Interviewer: The target is the flagellar protein FliT from Dechloromonas agitata: MTPLALAREAACLSEEMVKLAHAQAWETLAETERRRAAVLARLSLDGLSDSATPEFVDLLKQIQRCDSDVRSHVEPWMASVKTLLAGLQSSTKPK

The starting binder is a nanobody, numbered sequentially along its chain: QVQLQESGGGLVQAGGSLRLSCAASGSIFILHDMGWYRQAPGKEREFVAAIRSDGSTKYADSVKGRFTISRDNAKNTVYLQMNSLKPEDTAVYYCAVPGFLGLDARYWGQGTQVTVSS

The predicted pose of the binder on its target:
Amino acid sequence: MTPLALAREAACLSEEMVKLAHAQAWETLAETERRRAAVLARLSLDGLSDSATPEFVDLLKQIQRCDSDVRSHVEPWMASVKTLLAGLQSSTKPK
Amino acid sequence: QVQLQESGGGLVQAGGSLRLSCAASGSIFILHDMGWYRQAPGKEREFVAAIRSDGSTKYADSVKGRFTISRDNAKNTVYLQMNSLKPEDTAVYYCAVPGFLGLDARYWGQGTQVTVSS
Repeated sequence: MTPLALAREAACLSEEMVKLAHAQAWETLAETERRRAAVLARLSLDGLSDSATPEFVDLLKQIQRCDSDVRSHVEPWMASVKTLLAGLQSSTKPK
Repeated sequence: QVQLQESGGGLVQAGGSLRLSCAASGSIFILHDMGWYRQAPGKEREFVAAIRSDGSTKYADSVKGRFTISRDNAKNTVYLQMNSLKPEDTAVYYCAVPGFLGLDARYWGQGTQVTVSS
């Protein structure tokens, strides 16, 4: 796949992650994020044409905006999980 | 394929300083969070510090105020400045790319030894 095609796929998955975070679908969010991680692992500048570069950069910015949105929803949930785990760990070893 | 190469470890006297570096390749660096973890002999690997793609940072309580994580996106490199080192900081330090949700680590470096003598 071209760099542009990979970036489009990653951005599509990032928009899906936003929807899942808003819906509090935490398990499906984690699954979708793993699929995106696999796409991101293949993403590079190799073979990126000059004509594709403006769209490629815009797609990276879109991914970053999606990440910020997802984190704003995930962080309150993760804080609640950490509070529960801290209570359970009062009688056990760390991590 | 993401590859991580740590450097800058060594032997240092208690109270001294070291700077660790981690060069990343094989991926678009600016999209990734980066982290440092450590493992002392006979202990489990533990979180030390992380820096997000947006530059925000998080530290383990045991290193706050002494360690500083930073990144240079132009060099695809993350740093760990370690000041006021203590013997309990002795460990193998690993650079890592954590998963976006922070539930796991996706890529690890080979580690660099830091030894703090009393």

Designer: All structures here are computer models, and every effect on binding is predicted from them rather than measured.

Interviewer: What do P98L and G102T in the binder's CDR3 do?

Designer: Predicted affinity increases, so this design becomes the current lead. Neither position touches the target consistently, before or after. Elsewhere, binder I28 gains contact with target F56 and binder L31 with target I63, while binder L101 leaves target A30 and E33. Replacing a proline and a glycine may reshape the loop and improve CDR1's hydrophobic fit indirectly, but neither mutation can be credited alone.

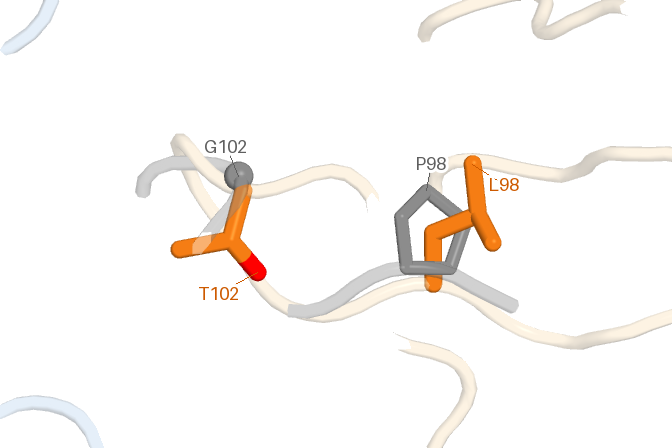
P98L and G102T have no target residue near enough to draw; close-ups show old side chains in gray, new ones in orange and target residues in blue. These views use one predicted model apiece and draw its polar contacts as dashes; some don't hold up in repeat predictions, and the text doesn't count them.

Interviewer: How about G26A with S27R, in CDR1?

Designer: That pair is expected to reduce affinity sharply. Both original residues lightly brush the target loop at L43 and S44. Now the alanine grazes only L43, the arginine rests against S44, and binder H32 meets target L40. Added contact is no guarantee of a better fit, and these contacts leave the loss unexplained.

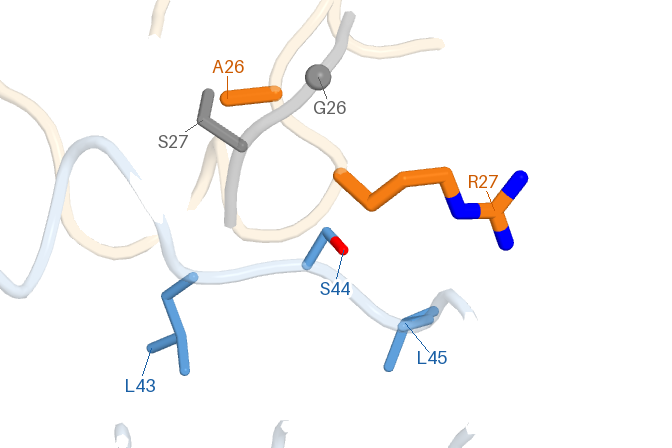
G26A and S27R beside target L43, S44 and L45.

Interviewer: And I28W in the same loop?

Designer: It underperforms badly in silico. The isoleucine nestles against target L43, S44, L45 and F56, whereas tryptophan keeps only L43. This largely hydrophobic patch seems to suit a compact branched side chain, with the broad indole ring unable to settle in.

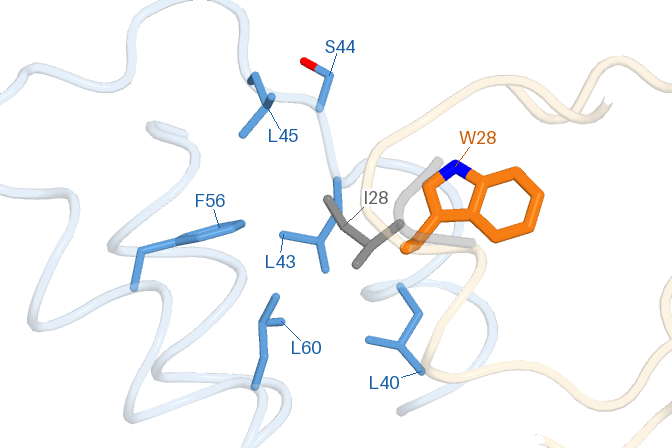
I28W with target L40, L43, S44, L45, F56 and L60.

Interviewer: What happens with G26K?

Designer: Predicted affinity is essentially unchanged, and the current lead stays. The glycine skims target A41, L43 and S44, and the lysine still skims the latter two. This peripheral position apparently has room for a long, flexible side chain, so size at 26 alone is unlikely to explain the G26A and S27R result.

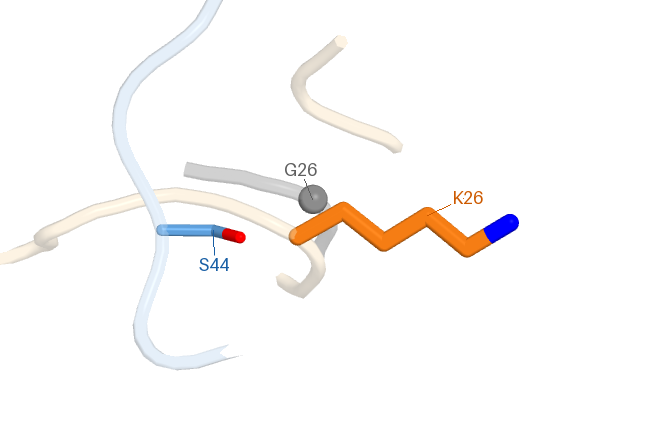
G26K near target S44.

Interviewer: What about I30V in CDR1 with L103G in CDR3?

Designer: The design performs about the same in silico and is not kept. Binder I30 only grazes target L60 and Q64, and the shorter valine grazes Q64. Position 103 has no lasting contact either way, though binder L101 regains target A30. Both trimmed side chains seem to contribute little to the interface.

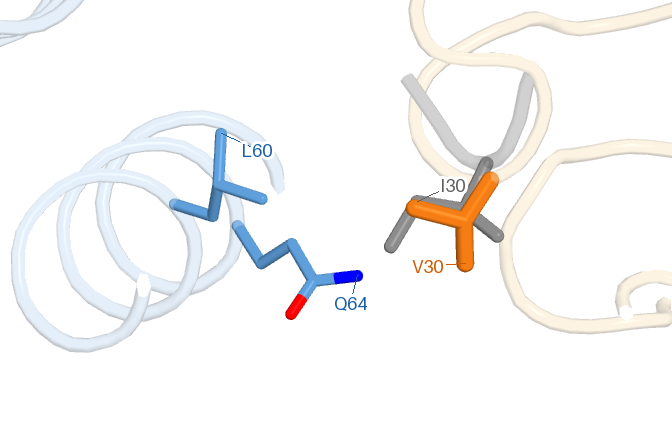
I30V near target L60 and Q64.

Interviewer: Take D33P in CDR1 together with T102G.

Designer: Predicted affinity decreases steeply, and the model cannot place the binder with confidence. In the current lead, binder D33 forms a salt bridge with target R71, while T102 has no stable contact. Proline removes that charge and constrains the backbone. Since the starting design docks with glycine at 102, D33P is the likelier cause, though it is not isolated.

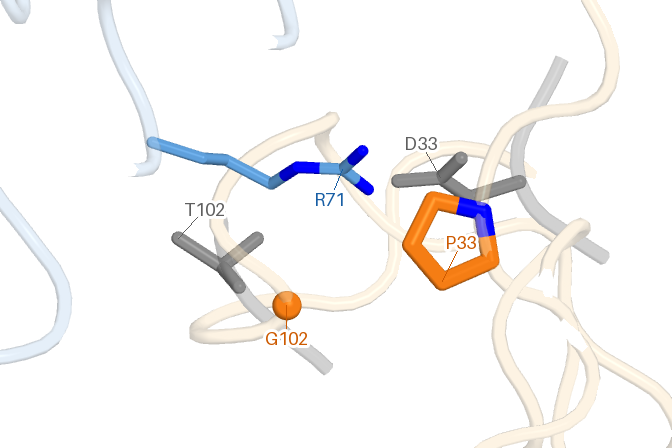
D33P and T102G, with target R71.

Interviewer: How does L31I in CDR1 fare?

Designer: It is expected to reduce affinity. The leucine lies against target I63 and Q64, but the isoleucine meets L40 instead, and the binder shifts position. The two are equally large and similarly hydrophobic, so shape probably matters: branching nearer the backbone may prevent the same fit against the helix.

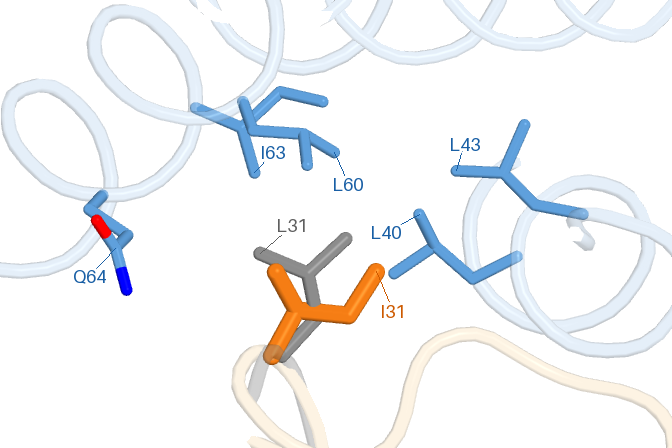
L31I among target L40, L43, L60, I63 and Q64.

Interviewer: And H32S in CDR1 with A105P in CDR3?

Designer: Together they underperform in silico. Neither site holds a consistent target contact in either design, yet the binder moves and its I28 loses target F56. The effect looks indirect, perhaps through loop shape, and this design cannot separate the two mutations.

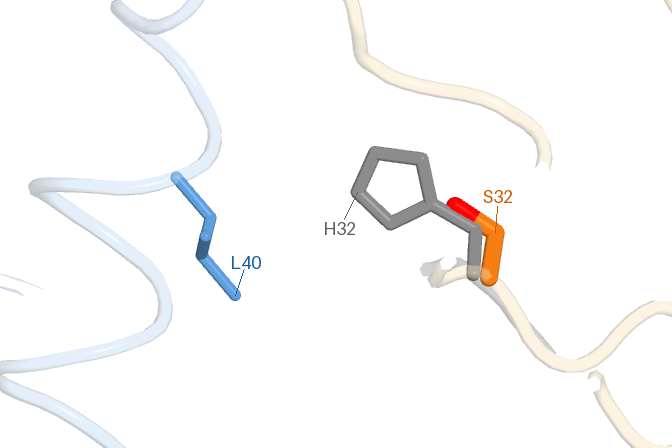
H32S near target L40.

Interviewer: What does S27R do by itself?

Designer: Predicted affinity decreases, though less than when G26A accompanies it. The serine lightly touches target L43 and S44, while the arginine leans on A41. A small polar residue may simply fit this stretch better than a long, charged one.

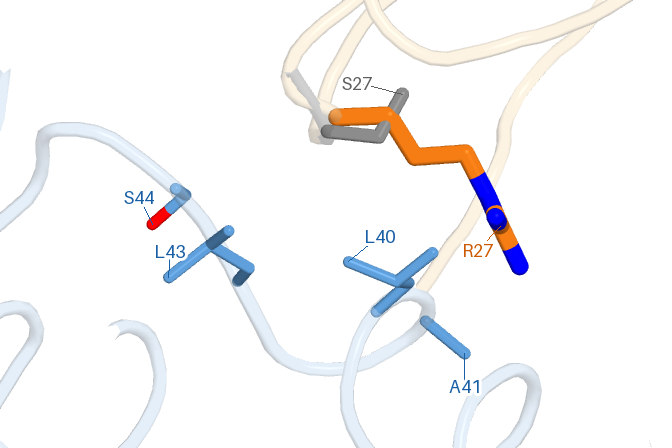
S27R with target L40, A41, L43 and S44.

Interviewer: What about D33F combined with F100K in CDR3?

Designer: They are expected to reduce affinity greatly, and no reliable binding arrangement emerges. Phenylalanine cannot replace binder D33's salt bridge to target R71. Binder F100 normally sits among target M17, E33, D67, V70 and R71, and lysine lacks its flat hydrophobic surface, even if acidic partners are nearby. Either change could be responsible.

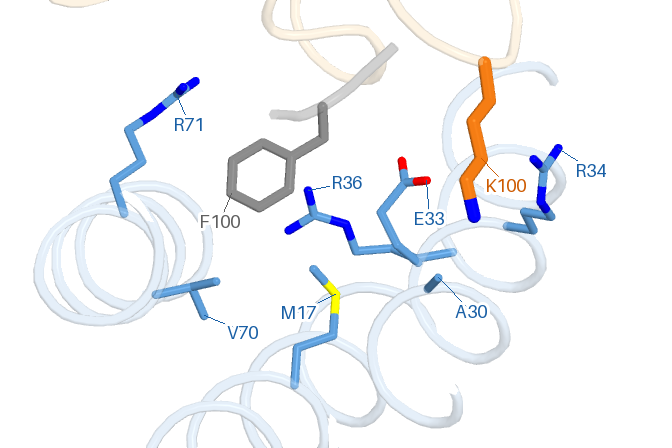
F100K, laid onto the earlier design's pose, with target M17, A30, E33, R34, R36, V70 and R71.

Interviewer: Suppose A105P is paired with S56G in CDR2.

Designer: This design outperforms in silico and becomes the current lead. Neither position contacts the target steadily, before or after, but the binder resettles and the backbone of its F100 gains a hydrogen bond to target E33. Glycine adds flexibility and proline restricts it, which may help the loops adjust. The credit belongs to the pair, although it suggests H32S was the problem in the earlier A105P design.

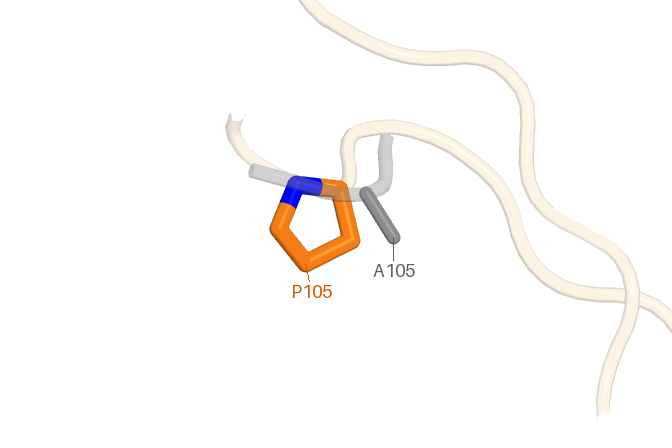
A105P, with no target residue close enough to draw.

Interviewer: How do D33W and the CDR2 mutation R52E compare?

Designer: Predicted affinity decreases markedly. Binder D33 pairs with target R71, and binder R52 lies along R71, despite their like charges, while pairing with target E75. Tryptophan still touches R71 and glutamate just grazes it, but both salt bridges disappear. So do the F100 hydrogen bond and CDR1 contacts with target L60 and I63. A new bridge from binder D104 to target R34 and extra contacts from binder L101 apparently cannot compensate.

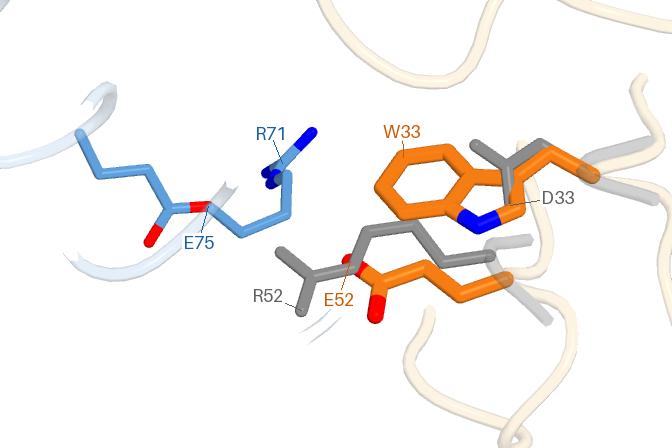
D33W and R52E with target R71 and E75.

Interviewer: And L101I with Y107P, both in CDR3?

Designer: They underperform by a wide margin in silico. Binder L101 rests on target V70, R71 and V74. Isoleucine keeps V74 but turns toward target L29, A30 and E33, and it and binder T102 form backbone hydrogen bonds to E33. Proline gives up the tyrosine's contact with target A41. Binder R106 also loses its salt bridge to target E33, and binder I28 leaves target L60. The rearranged loop seems to sacrifice more than it gains, though neither mutation is isolated.

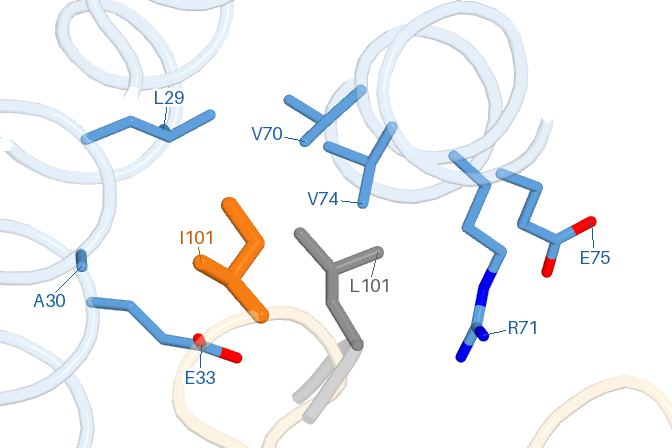
L101I with target L29, A30, E33, V70, R71, V74 and E75.

Interviewer: What is the effect of F100W?

Designer: It is expected to reduce affinity. Tryptophan keeps the phenylalanine's contacts and backbone hydrogen bond, and adds a hydrogen bond to target D67. However, neighboring binder L101 leaves target R71 and picks up target L29, A30 and E33. The larger ring may displace its neighbor at a cost the new bond does not repay.

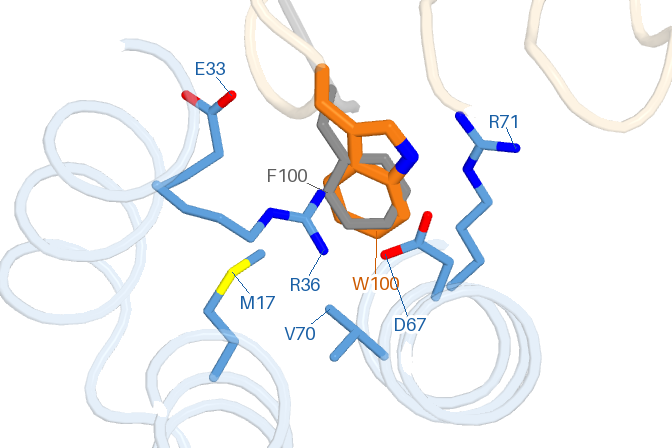
F100W among target M17, E33, R36, D67, V70 and R71.

Interviewer: And if S53Q in CDR2 accompanies F100W?

Designer: Predicted affinity decreases a great deal, more than with F100W alone. The tryptophan behaves as before. Binder S53 hydrogen-bonds to target R71, whereas glutamine only brushes D67 and R71, and CDR1 loses contacts with target L60 and I63. The extra loss points to S53Q, probably because the short serine places its hydroxyl where the longer amide cannot bond.

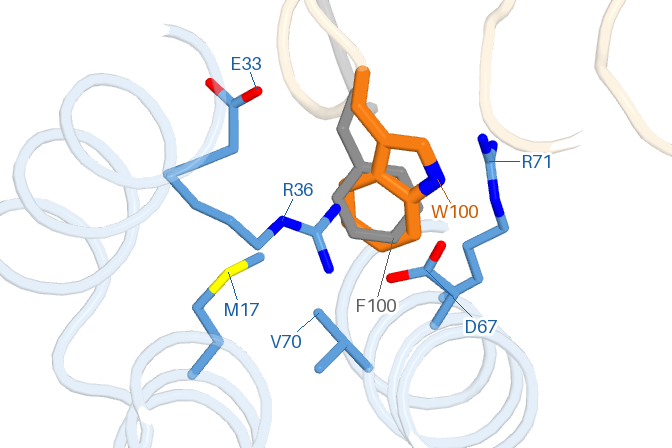
F100W in the design with S53Q, among target M17, E33, R36, D67, V70 and R71.

Interviewer: What about R52G with S53G?

Designer: That design strongly underperforms in silico. Both glycines make only glancing contact with target R71. Gone are binder R52's close fit against R71, its salt bridge to target E75, and the serine's hydrogen bond. Any relief from separating the arginines seems outweighed, and adjacent glycines may also loosen CDR2.

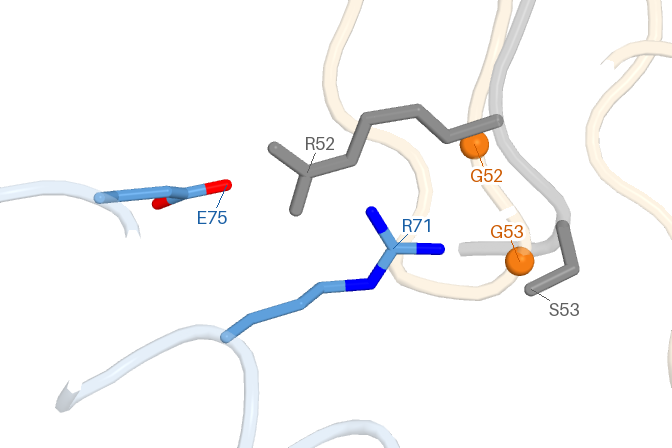
R52G and S53G beside target R71 and E75.

Interviewer: How does F29L in the binder's CDR1 do?

Designer: It is expected to enhance affinity and becomes the current lead. Neither side chain touches the target consistently. Yet binder V2 and S27 now rest against target A41, and S27 hydrogen-bonds to the backbone of target L40. The smaller leucine may let CDR1 and the nearby N-terminus settle closer.

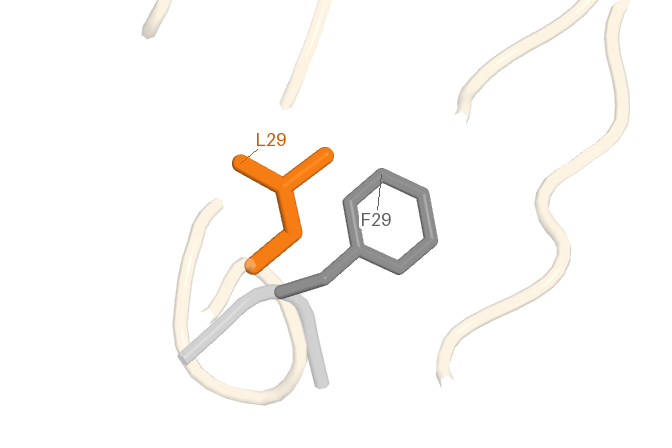
F29L, with no target residue within drawing range.

Interviewer: Which design is best overall?

Designer: That one, carrying F29L, S56G, P98L, G102T and A105P. Its modelled interface is confident and its predicted affinity far above the start: QVQLQESGGGLVQAGGSLRLSCAASGSILILHDMGWYRQAPGKEREFVAAIRSDGGTKYADSVKGRFTISRDNAKNTVYLQMNSLKPEDTAVYYCAVLGFLTLDPRYWGQGTQVTVSS

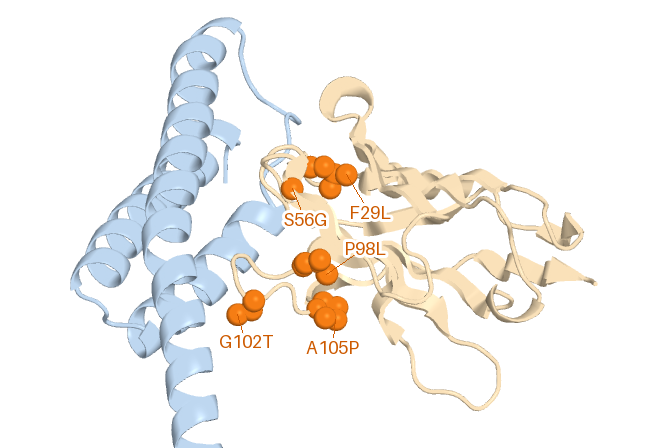
The final complex, with the target pale blue, the binder pale orange and side chains that differ from the start as orange spheres.

Interviewer: What does this target want from a binder?

Designer: The predictions favor well-fitted hydrophobic side chains alongside a polar network. In CDR1, isoleucine at 28 suits target L43, L45, F56 and L60, and leucine at 31 suits target I63 and Q64. Serine at 27 bonds to the target backbone at L40 and L43. In CDR3, phenylalanine at 100 fits among target M17, E33, D67, V70 and R71, with leucine at 101 against target V70, R71 and V74.

Target R71 is the polar center, met by the acidic binder residues D33 and D54 and the hydroxyl of binder S53. Binder R52 and R106 supply positive charge for target E75 and E33, respectively.

The predictions argue against tryptophan at binder 28 or 100, isoleucine at 31, arginine at 27, and combinations that strip away the partners of target R71. They favor preserving these contacts and tuning the surrounding loops, since every retained mutation lies at a position without steady target contact.